# Nanobody substitutions at the surface of a bacterial repressor

The surface this nanobody covers is a patchwork of helices, loops and short stretches of strand on its target, a bacterial transcriptional repressor. All the structures and binding effects described here come from computation, not from experiment.

Target sequence: MSADLAELHHIADRRLRDATLVYTKGRRELVELLAGLTRPATMPELLELRPRLTQSSMYRNMTDLETVGVVQKVVGADDRTRYELAEDLIGHHHHSICTRCGAVDDFVVPARTEKTLEAALAKALGDSGFQPTGHRLDVVGVCASCS

Starting nanobody: EVQLVESGGGVVQPGGSLRLSCAASGFSIIPRAMYWYRQAAGIERELIASIVGLLPGEYVDSVKGRFTISRDNSENTMYLQMNSLRAEDTGLYYCARGSGLDYRPLEISESEIDYWGQGTLVTVSS

Structure prediction before any mutation:
């Protein structure tokens, strides 16, 4: 299960400090914004939600947060980068990607099904010597709005 | 199509408990921003609790500590556990889905709700 907001701030602070970076008020505000998103968001969408932040400061903060593993990127079919909190902070999930408008949404798969999927992937990898540390799965299709 | 169906309402004495359910169809309830509202007779519908993604629920002061919002992904259902019920909790309870990118707990406008349930009645009376 996901960490609560206080624990999220503690983890973000620790990861930044381990990289000799500071968990500034601006970075804290960005983490809170990301924690309240209903789907991964592009930089223009984030700026619209927080119009007092400048693009340069948001980009700089996002880059640092990604470097320390607090934020991760998702690229949609429209080739636009979207941002969300890293999976180990909010829980394992997957993305649906609309091939017509580029919309990216989150969805979760039940844990039992995830275990079956991981077993199938391990079998497919066989004795290749590859040692998986996780997986990413995107489902591509057409969203309800574009249907 | 998107549907929200509430159930679990009823008549209960002060101090009692009820658990409301909101069964969702046509979308995955997680990670959507979901809300509980209530409406007492003659009063505007009021937001009482909200939840988004995997974050813990948020509550208005009048229900904080007594009500708990939760979700069950395997049943695609949101719940509201209501404990220590009071007469002023009487009303029609609605679940609702937010339409926006940004979750604004306790500050969302009804214009930002794209789907409502039909409501389930809770009566707290001695």
């Amino acid at each position: 299960m996901s960490a609560d907001l206080a624990e999220l701030h503690h983890i973000a602070d620790r990861r930044l400090r381990d990289a000799t970076l500071v968990y500034t008020k601006g970075r804290r505000e960005l983490v809170e914004l990301l924690a309240g998103l209903t789907r991964p968001a592009t930089m223009p969408e984030l700026l619209e939600l927080r119009p007092r932040l400048t693009q340069s400061s948001m980009y700089r903060n996002m880059t640092d947060l990604e470097t320390v593993g607090v934020v991760q990127k998702v690229v949609g079919a429209d080739d636009r980068t979207r941002y969300e909190l890293a999976e180990d902070l909010i829980g394992h999930h997957h993305h649906s990607i609309c091939t017509r408008c580029g919309a990216v949404d989150d969805f979760v798969v039940p844990a039992r099904t995830e275990k079956t999927l991981e077993a199938a992937l391990a079998k497919a990898l066989g004795d290749s010597g590859f040692q998986p540390t996780g997986h990413r799965l995107d489902v591509v299709g057409v969203c309800a709005s574009c249907s | 199509e998107v549907q929200l169906v509430e159930s679990g309402g009823g008549v209960v004495q002060p101090g009692g408990s009820l658990r409301l359910s909101c069964a969702a169809s046509g979308f995955s309830i997680i990670p959507r921003a979901m809300y509980w509202y209530r409406q007492a007779a003659g009063i505007e519908r009021e937001l009482i609790a909200s939840i988004v993604g995997l974050l813990p629920g948020e509550y208005v002061d009048s229900v904080k500590g007594r009500f708990t919002i939760s979700r069950d992904n395997s049943e695609n259902t949101m719940y509201l556990q209501m404990n220590s019920l009071r007469a002023e909790d009487t009303g029609l309870y609605y679940c609702a889905r937010g339409s926006g990118l940004d979750y604004r707990p306790l500050e969302i406008s009804e214009s930002e709700i794209d789907y409502w349930g039909q409501g389930t009645l809770v009566t707290v009376s001695s």

Residues are numbered sequentially along each chain, without an antibody numbering scheme. Every substitution lies in one of the nanobody's binding loops, CDR1, CDR2 or CDR3, and each trial is built on the best design so far.

## L55G

What happens when L55 in CDR2 loses its side chain? The starting design cannot be placed reliably on the target, so this leucine's partners are unknown.

L55G is predicted to be harmful and is dropped. The variant's placement is also uncertain, though glycine may cost hydrophobic surface or loosen the loop.

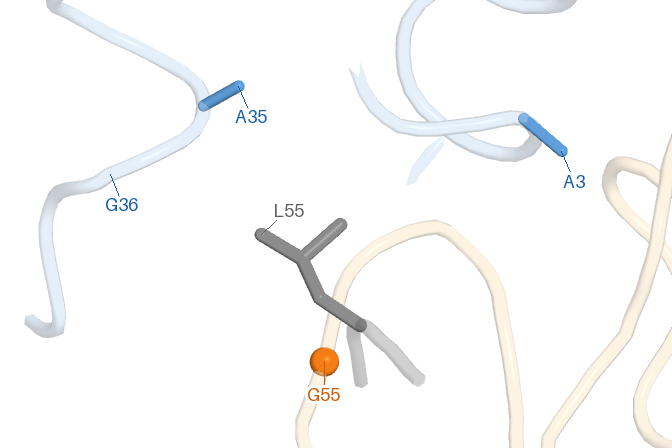
L55G near target A3, A35 and G36, with the old side chain in gray, the new residue in orange and the target's residues in blue. In every panel, a dashed line is a polar contact in that particular model; some don't hold up in repeat predictions, and the text doesn't count them.

## L55E

How does a negatively charged glutamate compare with the same leucine?

Predicted binding is weaker, and leucine stays. No dependable contacts emerge, but this result and the glycine one suggest that the position prefers a hydrophobic side chain.

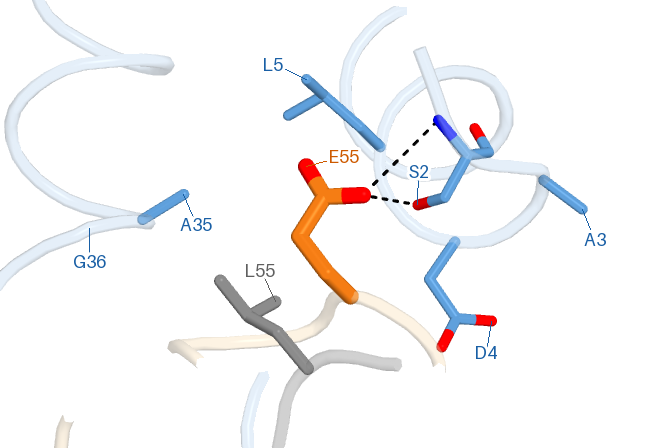
L55E beside target residues including D4, L5, A35 and G36.

## P56Y

What if the neighboring P56, whose contacts are equally unclear, becomes tyrosine?

The variant scores below the start and is set aside. Its pose remains unreliable, so a poor fit for the bulky ring is only a guess.

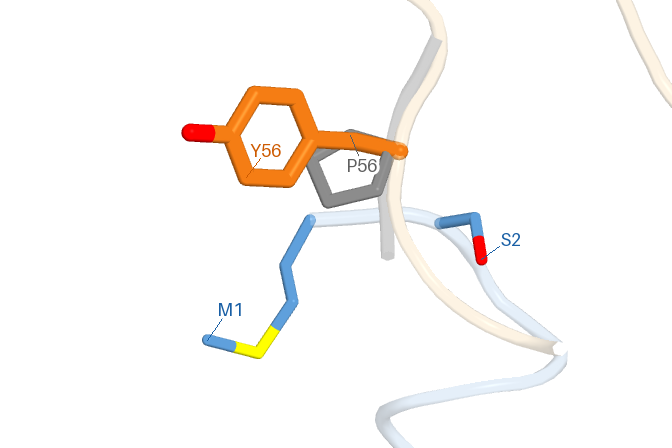
P56Y near target M1 and S2, with the old binder laid onto the new pose.

## L101Y

In CDR3, L101 has no established partners at this stage. What does a tyrosine do there?

Predicted binding is about the same, so leucine is retained. Without a trustworthy pose, the contacts cannot say why.

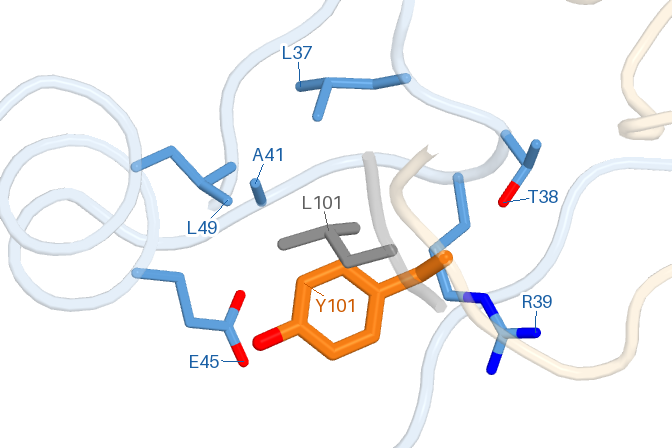
L101Y among target L37, T38, R39, A41, E45 and L49.

## Y103D

Does it matter if Y103, another CDR3 residue with unknown contacts, trades its ring for a small acidic group?

Y103D is predicted to be harmless, but brings no advantage and is not kept. The nanobody's placement is still too uncertain to interpret.

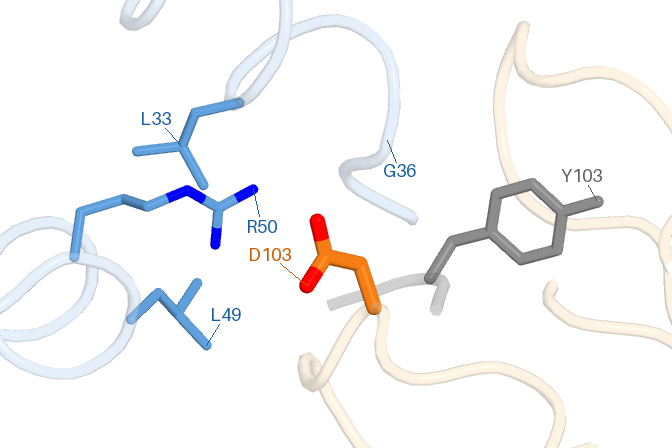
Y103D near target L33, G36, L49 and R50.

## P31M

What comes of replacing the rigid P31 in CDR1, its partners also unresolved, with a flexible methionine?

The result is a predicted gain, and this becomes the best design so far. The nanobody now takes a well-defined pose, with M31 against target D106 and V108. The longer nonpolar side chain may reach this patch more easily, or removing proline may let the loop adopt a more suitable shape.

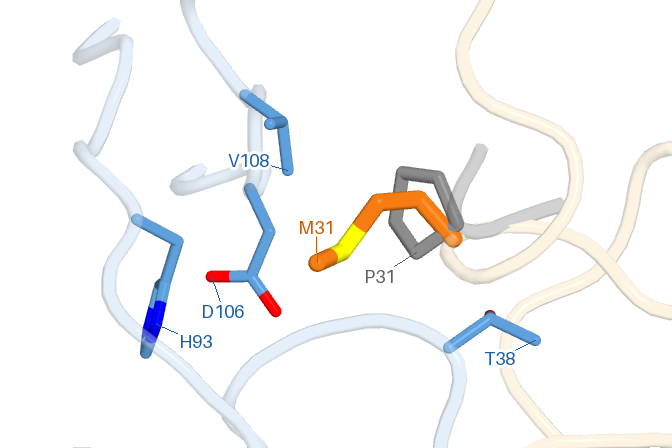
P31M with target T38, H93, D106 and V108.

## M31L+S99T

The binder's M31 rests on target D106 and V108, while S99 in CDR3 has no consistent partner. How do leucine and threonine fare in their places?

The pair scores level with the P31M design and is not adopted. L31 meets target D106, F107 and V108, T99 grazes target R39, and binder P56 picks up target S2. These extra contacts apparently add little.

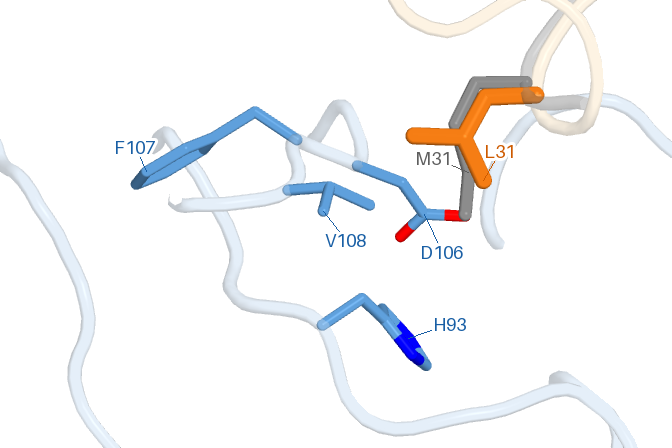
M31L with target H93, D106, F107 and V108.

## S28G

In CDR1, S28 lies against target V108. What follows if it shrinks to glycine?

Predicted binding hardly moves, and serine stays. G28 only brushes target V108, while binder L54 gains contact with target L8. The serine side chain seems dispensable.

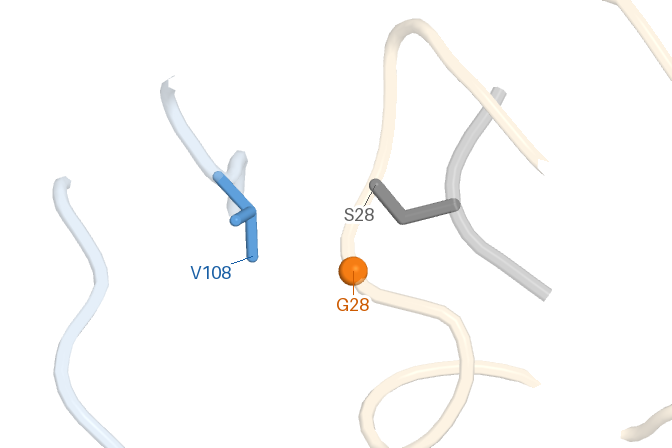
S28G next to target V108.

## L55R

In the best design so far, L55 nestles against target L5, A35 and G36. What does a long, positively charged arginine do there?

It causes a large predicted loss and is rejected. The pose becomes unreliable again. A charge probably suits this nonpolar patch poorly, and the losses with glycine and glutamate also point to a need for hydrophobic packing.

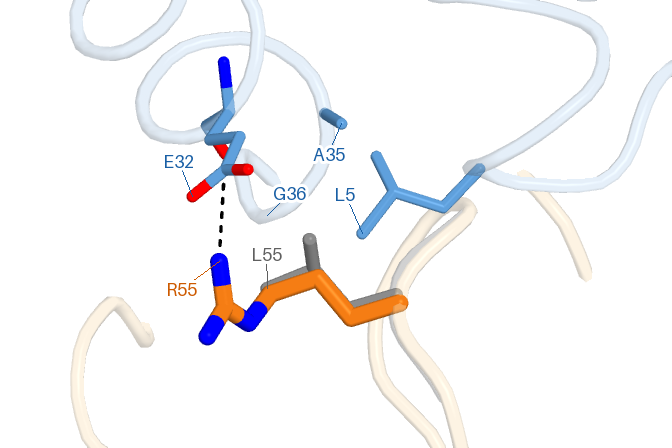
L55R near target L5, E32, A35 and G36.

## P56N

The binder's P56 leans on target L5. How does a polar asparagine compare?

The substitution is predicted to be harmless, though it is not carried forward. N56 finds no lasting partner, and binder V52 loses its contact with target G36, so neither lost contact appears essential.

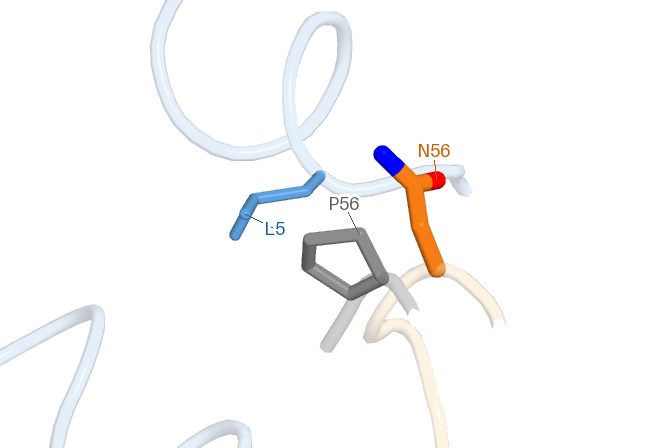
P56N beside target L5.

## L54W+P56L

In CDR2, L54 forms a backbone-to-backbone hydrogen bond with target A35 and lies against target I90, while P56 meets target L5. What if both grow, to tryptophan and leucine?

Together they are predicted to diminish binding, and both are discarded. The nanobody can no longer be placed with confidence. Crowding is plausible, but the loss cannot be assigned to either substitution alone.

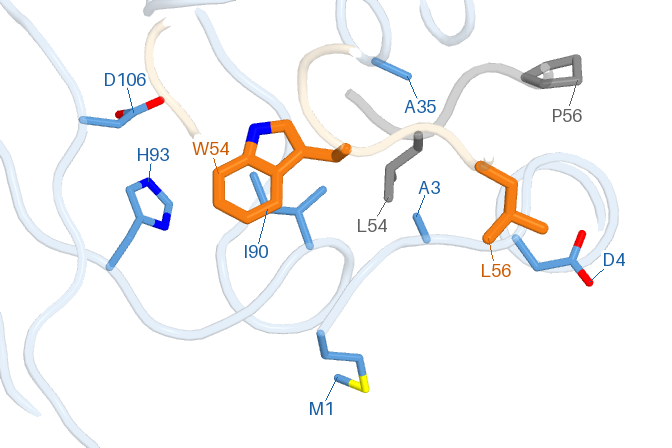
L54W+P56L amid target residues including A3, A35, I90 and H93.

## I30L

I30 in CDR1 makes no sustained contact with the target. Does switching to its isomer, leucine, make a difference?

There is no clear predicted gain or loss, so isoleucine stays. L30 just reaches target I90. Elsewhere, the backbone hydrogen bond of binder L54 moves from target A35 to target L5, binder L101 gains one with target T38, and binder V52 leaves target G36. These shifts may offset one another.

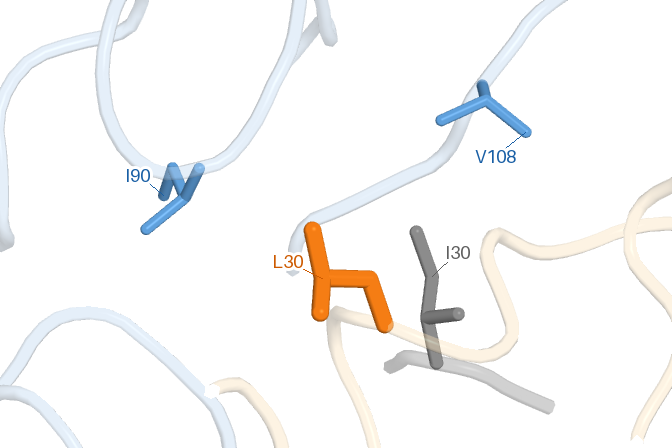
I30L near target I90 and V108.

## G100L+Y103T

In CDR3, the backbone of G100 hydrogen-bonds to target T38, and Y103 skims target G36 and L49. What happens with leucine at 100 and threonine at 103?

Predicted binding is essentially unchanged, and neither is kept. L100 has only a light contact with target T38 in place of the hydrogen bond, and T103 grazes target G36, L49 and R50. Binder P56 gains target S2, while binder L101 loses target A41. The contacts do not explain why the lost bond costs so little.

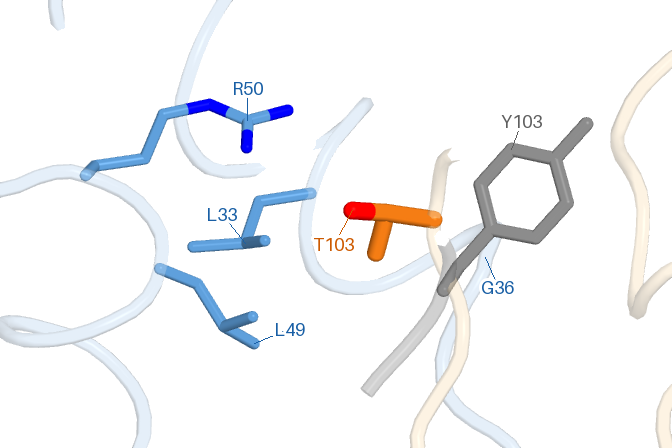
Y103T with target L33, G36, L49 and R50.

## M31W+S99Q

What if M31, lying on target D106 and V108, becomes a bulky tryptophan while the unengaged S99 lengthens to glutamine?

The combination scores alongside the best design so far and is left behind. W31 settles against target I90, H93 and V108, while Q99 still lacks a regular partner. Position 31 seems to accommodate quite different hydrophobic shapes.

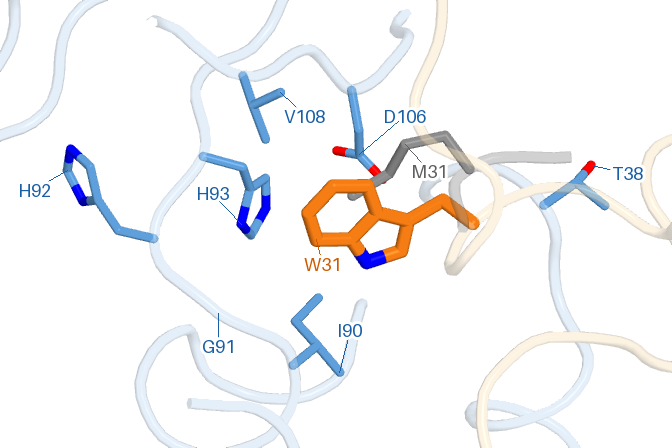
M31W among target residues including I90, H93, D106 and V108.

## M31L

How does leucine alone compare with M31 and its contacts to target D106 and V108?

M31L is predicted to be neutral, so methionine remains. L31 keeps only the contact with target D106. This suggests that the earlier gain came from replacing proline with a sizable nonpolar residue, more than from methionine in particular.

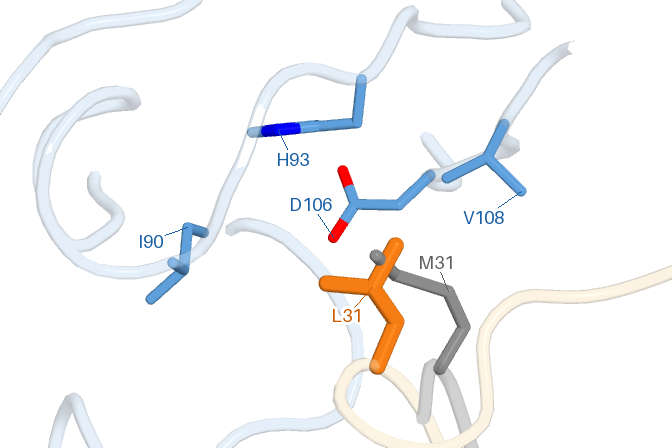
M31L with target I90, H93, D106 and V108.

## S28L

What does a larger, hydrophobic leucine do in place of S28, which sits against target V108?

Predicted binding stays much the same, and serine is retained. L28 contacts target G91 and V108. Binder I30 gains target I90 and binder L54 gains packing with target L8 and A35, but binder L55 loses target L5 and binder L101 loses target A41. Packing appears to be redistributed with no net benefit.

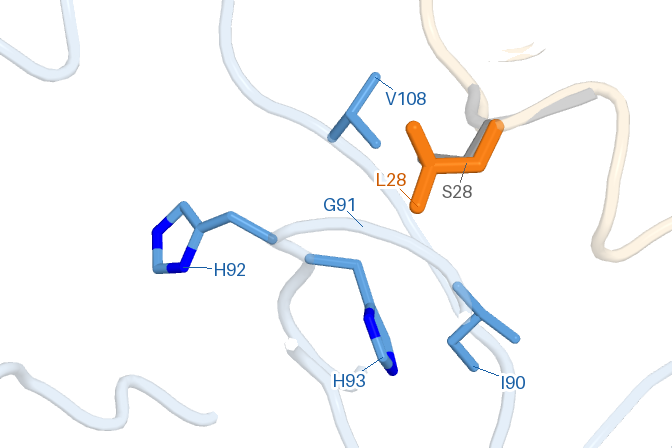
S28L near target I90, G91, H92, H93 and V108, with the old binder laid onto the new pose.

## I30F

In the best design so far, I30 still has no regular partner on the target. What happens when it becomes an aromatic phenylalanine?

I30F is predicted to boost binding greatly and is carried forward with P31M. F30 lies against target I90, H93, D106 and V108. Binder S28 gains target F107, while binder M31 gives up target D106. The broad, flat ring probably fills a space that neither isoleucine nor leucine can span.

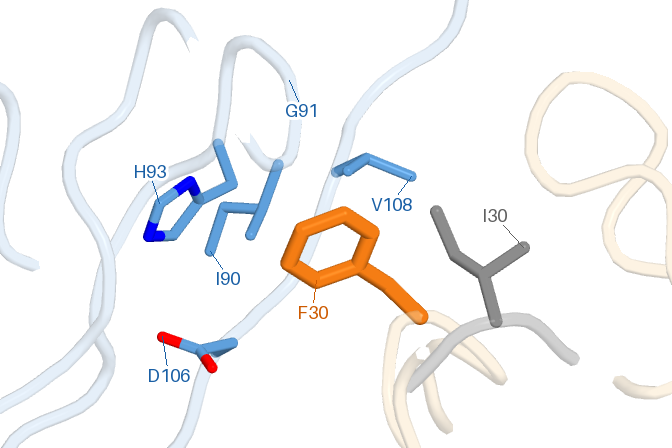
I30F with target I90, G91, H93, D106 and V108.

## G57A+Y103G

With F30 in place, neither G57 in CDR2 nor Y103 in CDR3 holds a consistent target contact. What comes of adding a methyl group at 57 and removing the side chain at 103?

The pair is predicted to be helpful, and both are kept. A57 remains unengaged, but G103 forms a backbone-to-backbone hydrogen bond with target G36. Glycine may let the loop approach in a way that tyrosine, aspartate and threonine do not. However, A57 could also be steadying CDR2, and no trial separates the two effects.

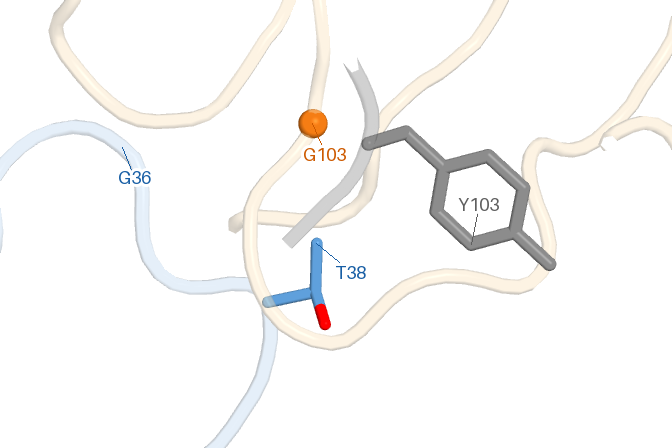
Y103G beside target G36 and T38.

## What this target wants from a binder

The best design overall carries I30F+P31M+G57A+Y103G. It scores far above the start and has a confidently predicted interface.

Final nanobody: EVQLVESGGGVVQPGGSLRLSCAASGFSIFMRAMYWYRQAAGIERELIASIVGLLPAEYVDSVKGRFTISRDNSENTMYLQMNSLRAEDTGLYYCARGSGLDGRPLEISESEIDYWGQGTLVTVSS

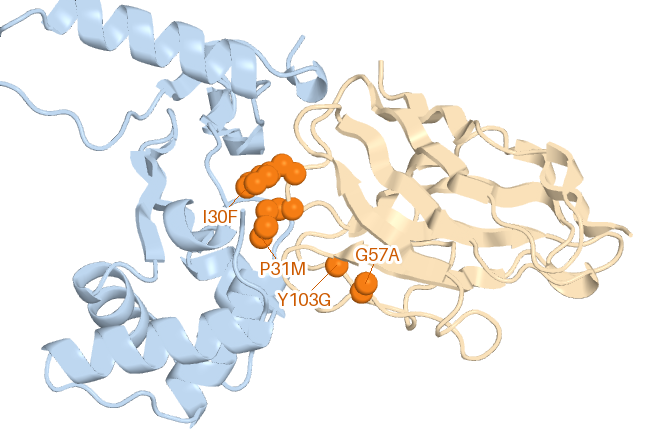
The whole final complex, with the target in pale blue, the binder in pale orange and the side chains that differ from the start as orange spheres.

In CDR1, the predictions favor phenylalanine at 30, set against target I90, H93, D106 and V108. Beside it, they favor a sizable nonpolar residue over proline at 31. Position 28 appears tolerant.

In CDR2, they favor leucine at 55, covering target A35 and G36. Binder L54 adds packing against target I90 and a backbone hydrogen bond to target A35.

In CDR3, binder L101 lies among target L37, R39, A41, E45 and L49, while the backbones of binder G100, L101 and G103 hydrogen-bond along target T38 and G36. Glycine at 103 is favored in combination with alanine at 57.

The changes that the predictions argue against all fall in CDR2: glycine or either charge at 55, tyrosine at 56, and enlarging 54 and 56 together. Overall, they favor a binder that brings well-fitted nonpolar side chains from all three loops and lays its CDR3 backbone close to the target's.